# Reshaping a minibinder against a biotin carboxyl carrier protein

The target is the biotin carboxyl carrier protein of acetyl-CoA carboxylase from the PVC group, and the binder has 78 residues.

Target sequence: MDILTIKQIVALMKDNDLAEFEVEEKGLRLSIKRSAAGEPRVAISAVPAALAPVAGAASGTAPGVAPAPVPAAAPAENAEEAKCVSVKSPIVGTFYRATSPDAEPFATVGQQVEAETVVCVIEAMKVMNEIKAETRGVVKKILVDNATAVQYGQTLMLIEPA

Starting binder: SHHMHMRVRPNRRRPVSAALVRRTKRDVRELRAYVRDLERAARRLGSEEIAFEAAFWKLFARNLARVYRYKERKYAAQ

Backbone model:
């Protein structure tokens, strides 16, 4: 359960006037309660079994696992696109280039970006998720129109590495 | 399946507006569509993590649908 999911639950609770949410699975319990006007209270507890040596979420740094080349891209009809790193949606949602219709876009074609540069947002279930470039380079192409639905793994834009 | 236990409780202290009933119905519909997209992605990618996320939101949607029916009945009775 990550922070985005908790934000999505809270947003749904507010939108639907829910007083309590509780989920329990495999000895972990998440409880969220709302007062009439107050901030939601979030509690996470282990239900009694805590001593499995959680080999720790040996998560994560799996640099050597080459993902198989996914059939995701019909490969480049264009050689230039083959050189680019794709920025993909990590969630299902709605793609936005800016925070509002009148705001400057997060990124434009030809813009230099760094790995931490926010290049767009994806809205899912009332929560905006900032998407970072995660690579240094120049935005080569933006493949999705503003306010357009996107799927898991859908390419949003191409960045030519610097 | 996993024995995931979920409880969702509506606020019972205030009257239910027609807007709230409509909003809850819409959110159930949208959440079910989101679940279908997650299930499709989990199959496409072979991802147990996405499949777990789909199961979570599917259960949430079931609970929210029950809340929607409660709100619908309460609104009609006011």
């Amino acid at each position: 359960m990550d922070i985005l999911t908790i934000k999505q639950i809270v947003a749904l609770m507010k939108d639907n006037d829910l007083a309590e949410f509780e989920v329990e699975e495999k000895g972990l319990r998440l409880s969220i309660k709302r007062s009439a006007a107050g901030e939601p209270r979030v509690a996470i507890s282990a239900v009694p079994a805590a001593l499995a040596p959680v080999a720790g979420a040996a998560s994560g740094t799996a640099p050597g696992v080459a993902p198989a080349p996914v059939p995701a891209a019909a490969p480049a009809e264009n050689a230039e696109e083959a050189k680019c790193v794709s920025v993909k949606s990590p969630i299902v949602g709605t793609f936005y280039r800016a925070t509002s219709p009148d705001a400057e876009p997060f990124a434009t074609v030809g813009q230099q970006v760094e790995a931490e540069t926010v290049v767009c947002v994806i809205e899912a279930m009332k929560v905006m998720n900032e998407i970072k470039a995660e690579t240094r380079g120049v935005v080569k192409k933006i493949l999705v129109d503003n306010a357009t639905a996107v799927q898991y793994g859908q390419t949003l834009m191409l960045i030519e590495p610097a | 399946s996993h024995h995931m236990h979920m409880r969702v409780r509506p606020n019972r202290r205030r009257p239910v507006s027609a807007a709230l009933v409509r909003r809850t119905k819409r959110d159930v519909r949208e959440l079910r569509a989101y679940v279908r997209d997650l299930e499709r992605a989990a199959r496409r990618l072979g991802s147990e993590e996405i499949a777990f996320e789909a199961a979570f939101w599917k259960l949430f949607a079931r609970n929210l649908a029950r809340v929607y029916r409660y709100k619908e009945r309460k609104y009609a009775a006011q």

The binder's strand pairs with the target's strand from Ala19 to Glu25. Its two helices lie against the target's N-terminal helix and a patch formed by target Val92, Met125, Lys126 and Tyr152.

Structures and outcomes alike are computed, not measured, with changes in binding reflecting how a model rates each variant's interface. Every variant mutates the current lead, initially the starting binder, and is compared with it.

## 1. Arg23Val + Ala41Glu

In the binder's first helix, Arg23 forms a salt bridge with target Asp15, and Ala41 rests against target Tyr152. The pair brings a large predicted loss, and the model cannot place the variant confidently. Removing the bridge or putting charge beside the aromatic ring could be responsible.

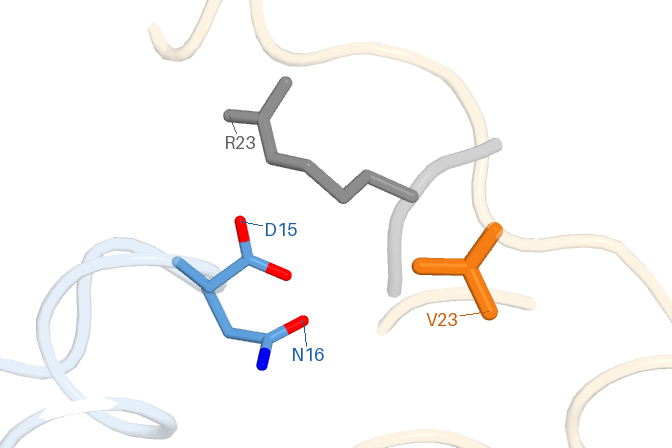
Arg23Val, overlaid on the earlier pose near target Asp15 and Asn16, with the old side chain gray, the new one orange and target residues blue. These views use one predicted model apiece and draw its polar contacts as dashes; the text follows the consensus of the predictions, so the two can differ.

## 2. Trp57His

Trp57, in the binder's second helix, lies against target Gln8, Ile9 and Leu12. The variant is superior by the score and becomes the current lead. Histidine hydrogen-bonds to target Gln8, suggesting that a smaller, polar ring suits this spot.

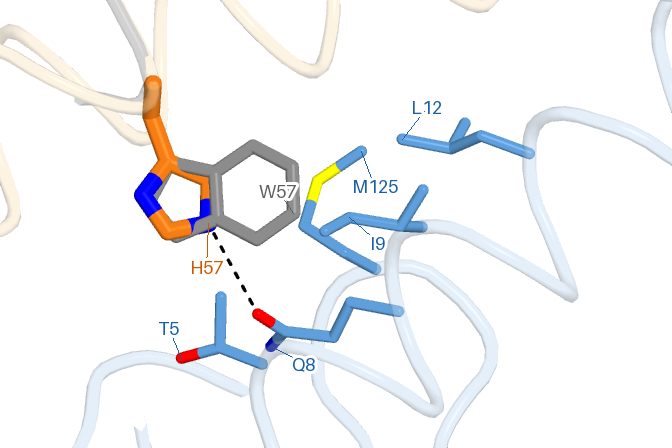
Trp57His with target Thr5, Gln8, Ile9, Leu12 and Met125.

## 3. Asp37Tyr

Binder Asp37, in the first helix, touches target Val92. Predicted affinity decreases sharply. Tyrosine meets target Pro90 instead, and binder Leu45 loses target Tyr152, so the bulky ring may unsettle this end of the helix.

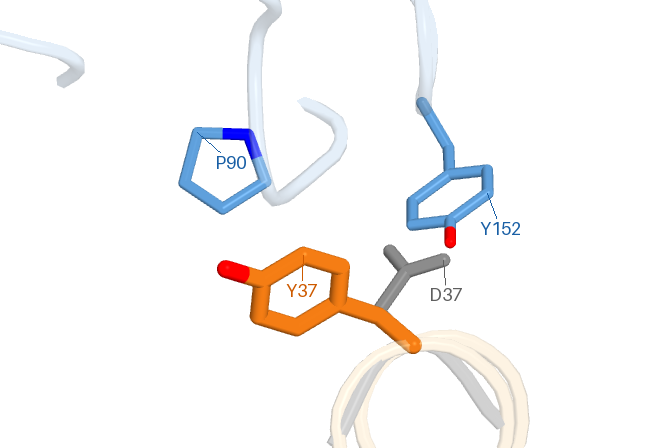
Asp37Tyr near target Pro90 and Tyr152, with the old binder overlaid on the new pose.

## 4. Glu30Arg

Binder Glu30 only grazes target Met125 and Lys126. The charge reversal scores below the lead. Arginine puts a positive charge near target Lys126, making repulsion the likely cause.

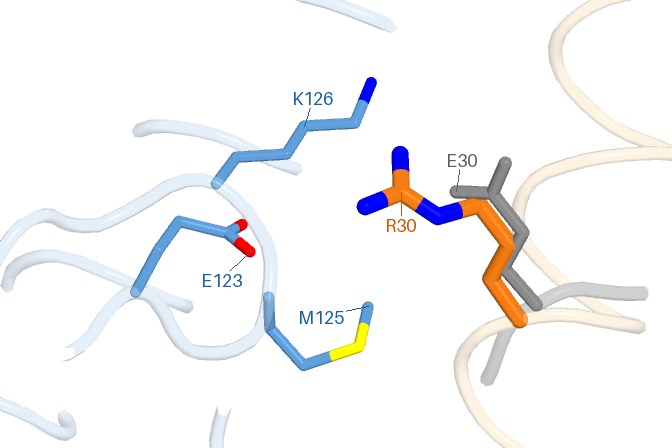
Glu30Arg with target Glu123, Met125 and Lys126.

## 5. Asp27Ala

Binder Asp27, in the first helix, touches target Leu12, hydrogen-bonds to Asn16 and forms a salt bridge with Lys126, though it sits near the like-charged Asp15. The variant is far inferior by the score.

Alanine makes neither polar link, and binder Arg23 loses its bridge to target Asp15. The aspartate appears to anchor a network joining two parts of the target.

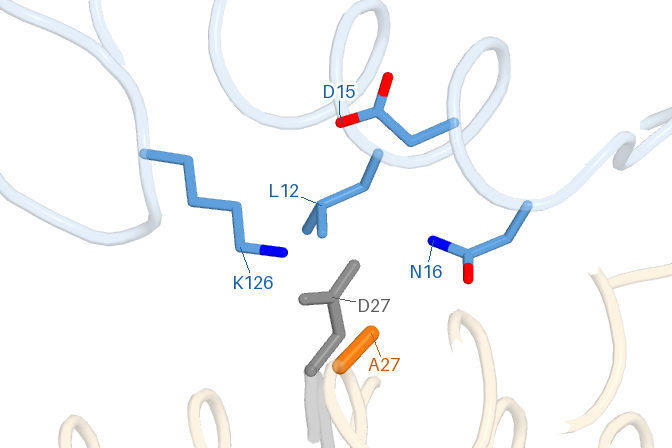
Asp27Ala with target Leu12, Asp15, Asn16 and Lys126.

## 6. Lys71Gln

Late in the binder's second helix, Lys71 hydrogen-bonds to the backbone of target Asn16. Predicted affinity is essentially unchanged, and the lead stays. Glutamine makes the same bond, so the charge seems dispensable.

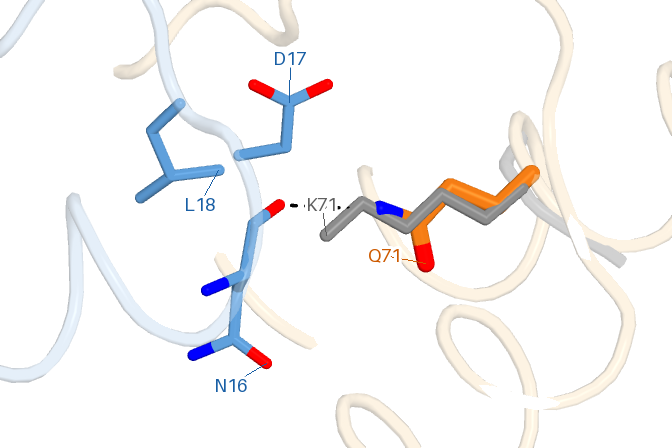
Lys71Gln with target Asn16, Asp17 and Leu18.

## 7. Arg13Gln + Asp27Arg

Binder Arg13 sits in a loop with no steady target contact, while Asp27 links target Asn16 and Lys126. By the model, this variant is much less likely to bind.

The pose shifts: Arg27 turns to target Asp15, and Gln13 just brushes target Ala36. Losing the aspartate's links probably matters, although the two mutations are not separated.

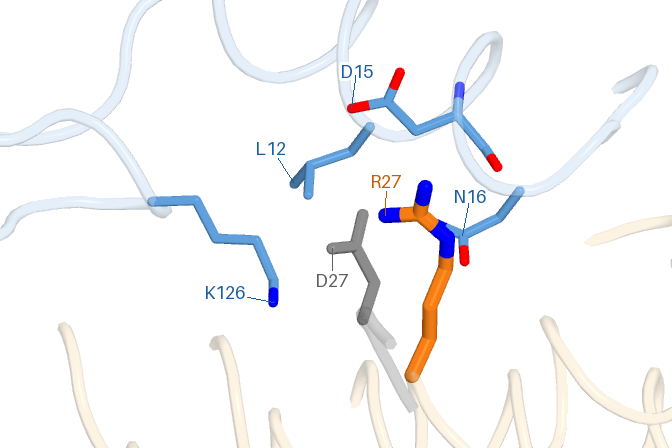
Asp27Arg with target Leu12, Asp15, Asn16 and Lys126.

## 8. Arg9Leu + Leu20Val

Binder Arg9 pairs through its backbone with target Ala19 and Glu20 and forms a salt bridge with the latter; binder Leu20 touches target Asn16 and Asp17. The variant scores level with the lead and is not kept.

Leu9 retains the backbone bonds without the bridge, and Val20 has no steady contact. The strand pairing may matter more than either side chain.

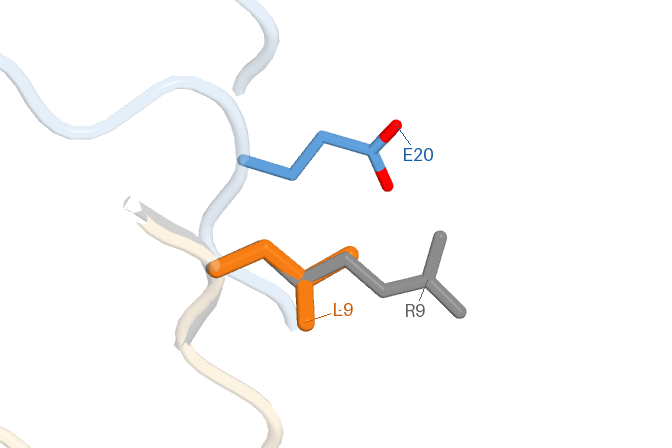
Arg9Leu with target Glu20.

## 9. Asp27Ser + Tyr34Asn

Binder Asp27 bonds to target Asn16 and Lys126, and binder Tyr34 covers target Val92, Ala124 and Met125. A large predicted loss follows.

Serine keeps the bond to Asn16 but not the salt bridge, while Asn34 touches target Tyr152 instead. Binder Leu31 also loses target Met125. Both mutations plausibly loosen the hold on the target's Met125–Lys126 loop.

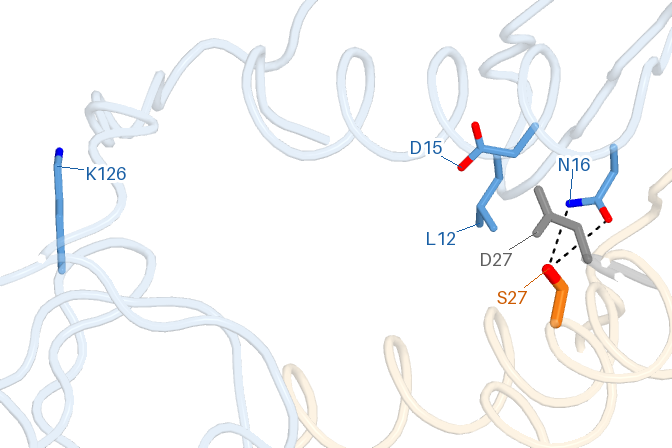
Asp27Ser with target Leu12, Asp15, Asn16 and Lys126.

## 10. Arg44Ile

Binder Arg44, late in the first helix, hydrogen-bonds to the backbone of target Tyr152. The score hardly moves, so the lead stands. Isoleucine makes no steady contact, but a new hydrogen bond from binder Arg40 to target Gln151 may compensate.

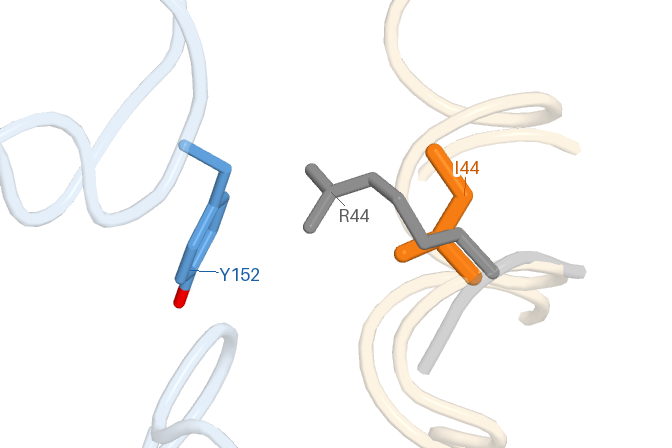
Arg44Ile with target Tyr152.

## 11. Pro10Tyr + Phe56Ile

In the binder's strand, Pro10 skims target Asp17, Leu18 and Ala19; in its second helix, Phe56 contacts target Met1, Thr5, Ile9, Phe21 and Val23. Predicted affinity increases, and this variant, which retains His57, becomes the current lead.

Tyr10 remains peripheral and Ile56 keeps only Met1, so their own contacts do not explain the gain. Elsewhere, binder Glu30, Leu31 and Tyr34 pick up target Met125, Leu12 and Gln8, respectively. The helices may settle more closely, but neither mutation can be credited alone.

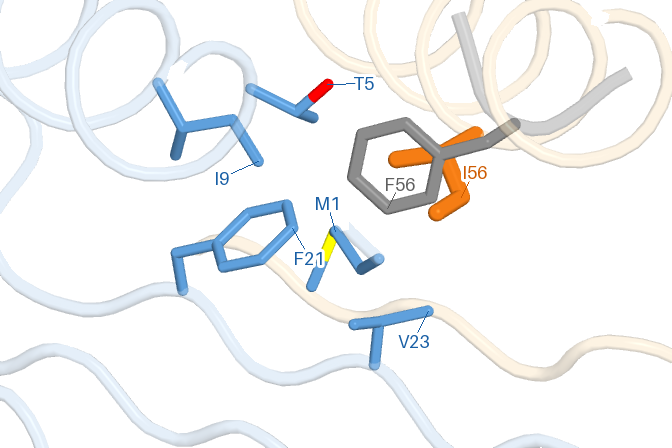
Phe56Ile with target Met1, Thr5, Ile9, Phe21 and Val23.

## 12. Asn11Lys

Binder Asn11, in the loop after the strand, shares a backbone hydrogen bond with target Asp17. The variant is inferior by the score. The bond survives, but lysine lies near target Arg34, which probably repels it.

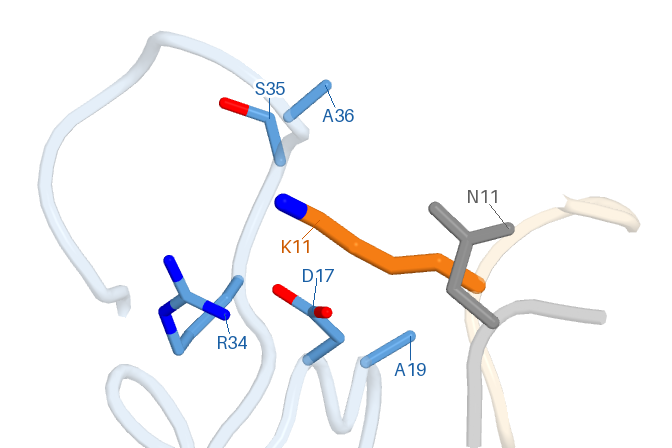
Asn11Lys with target Asp17, Ala19, Arg34, Ser35 and Ala36.

## 13. Leu20Asn + Asp27Tyr

Binder Leu20 now only brushes target Asp15, while Asp27 still links target Asn16 and Lys126. Predicted affinity decreases steeply, and no reliable pose emerges. Given the loss with Asp27Ala alone, removing the aspartate is the likelier cause.

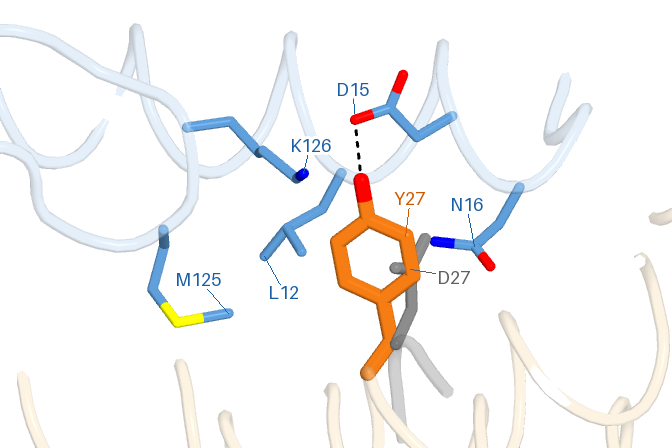
Asp27Tyr with target Leu12, Asp15, Asn16, Met125 and Lys126.

## 14. Phe60Val + Lys71Thr

In the binder's second helix, Phe60 nestles among target Ile9, Leu12, Leu18 and Phe21, and Lys71 bonds to the backbone of target Asn16. The model rates this variant less likely to bind.

Valine reaches only Ile9 and Phe21, and threonine loses the bond that glutamine preserved. An underfilled hydrophobic pocket, the missing bond or both could explain the result.

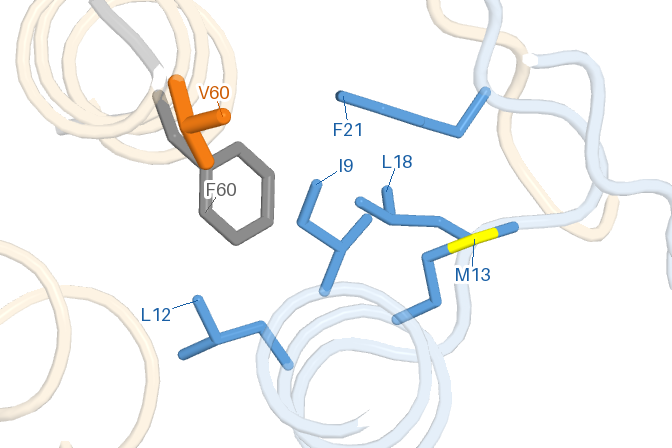
Phe60Val with target Ile9, Leu12, Met13, Leu18 and Phe21.

## 15. Arg7Lys

Binder Arg7 pairs with target Glu22 through the backbone. There is no clear predicted gain or loss, and the lead is retained. Lysine preserves the charge and pairing, which likely explains the tolerance, though binder Asn11 loses its bond to target Asp17.

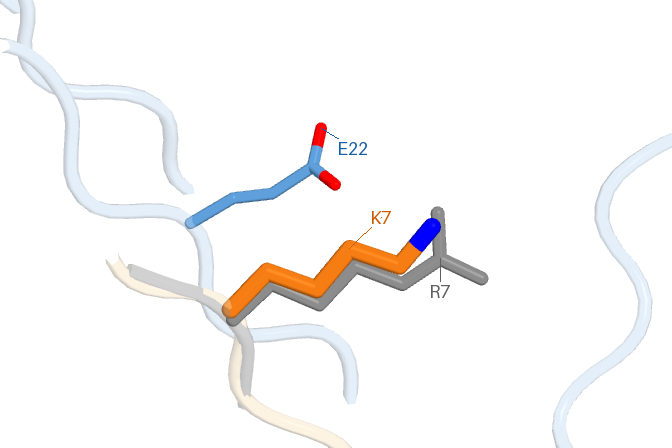
Arg7Lys near target Glu22, with the old binder overlaid on the new pose.

## 16. Asp37Glu

Binder Asp37 rests on target Val92. The variant scores about the same as the lead and is set aside. Glutamate keeps that contact and adds a hydrogen bond to target Gln151, perhaps too exposed to water to contribute much.

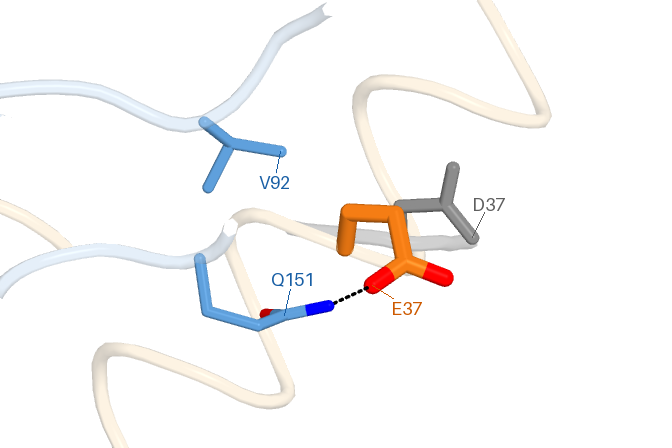
Asp37Glu with target Val92 and Gln151.

## 17. Arg23Met + Leu64Ile

Binder Arg23 forms a salt bridge with target Asp15, and Leu64, in the second helix, leans on target Asn16. The variant scores far below the lead, with its placement uncertain. As in variant 1, removing Arg23 accompanies a large loss, which points to the bridge without isolating it.

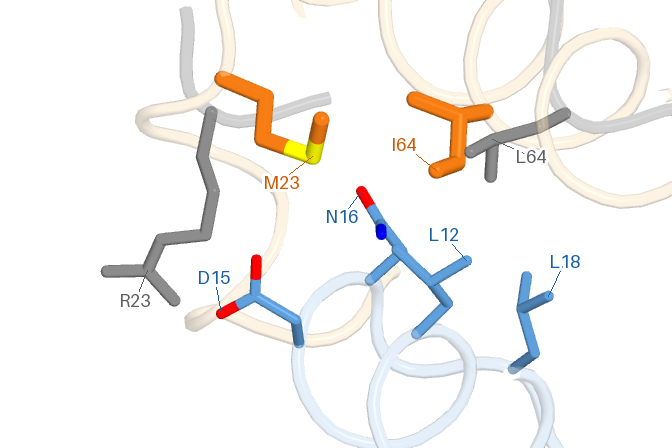
Arg23Met + Leu64Ile, overlaid on the earlier pose near target Leu12, Asp15, Asn16 and Leu18.

## 18. Met4Asn + Phe52Met

Binder Met4, just before the strand, lies on target Val23 and Glu25; Phe52, in the second helix, touches target Met1 and Glu25. Together they give a predicted loss.

Asn4 makes only glancing contact, Met52 trades target Met1 for Lys26, and binder Glu53 loses target Met1 and Asp2. Weaker packing around the target's N-terminus and strand may outweigh new contacts elsewhere.

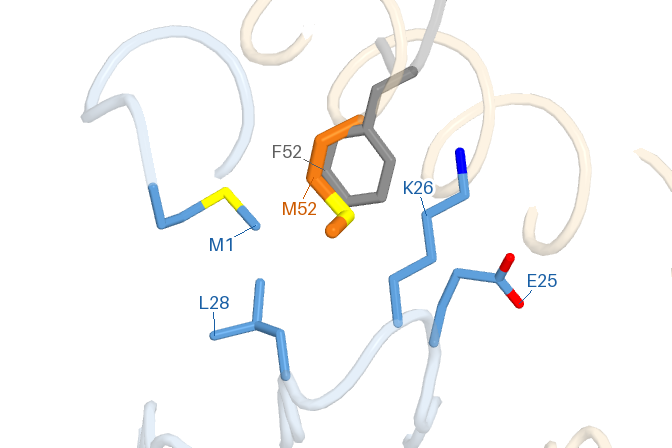
Phe52Met with target Met1, Glu25, Lys26 and Leu28.

## The final design

The best design is variant 11, carrying Pro10Tyr + Phe56Ile + Trp57His. It scores far above the starting binder, with a confidently predicted interface.

Final binder: SHHMHMRVRYNRRRPVSAALVRRTKRDVRELRAYVRDLERAARRLGSEEIAFEAAIHKLFARNLARVYRYKERKYAAQ

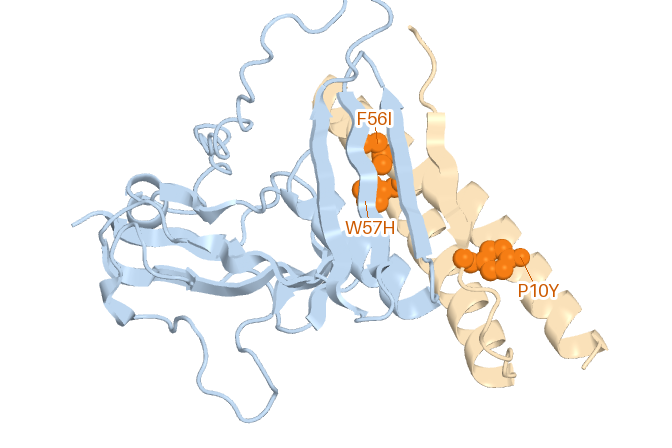
The final complex, with the target pale blue, the binder pale orange and the side chains changed from the start as orange spheres.

## What this target wants

The predictions most strongly favor aspartate at binder position 27, linking target Asn16 and Lys126. Binder Arg23 opposite target Asp15 also looks important, although it is only ever changed alongside another residue.

At binder position 57, the model prefers histidine, bonded to target Gln8, over tryptophan. Tyr10 and Ile56 are favored as a pair. Paired mutations also suggest keeping large, largely nonpolar side chains at binder positions 4, 34, 52 and 60, with Phe60 filling the pocket between the target's helix and strand.

Backbone pairing along the binder's strand appears to tolerate side-chain changes at positions 7 and 9. Position 37 accepts either acidic residue, position 44 accepts isoleucine, and position 71 accepts glutamine as a hydrogen-bond donor.

The predictions disfavor a bulky ring at binder position 37 and positive charge at positions 11 and 30, which face target Arg34 and Lys126.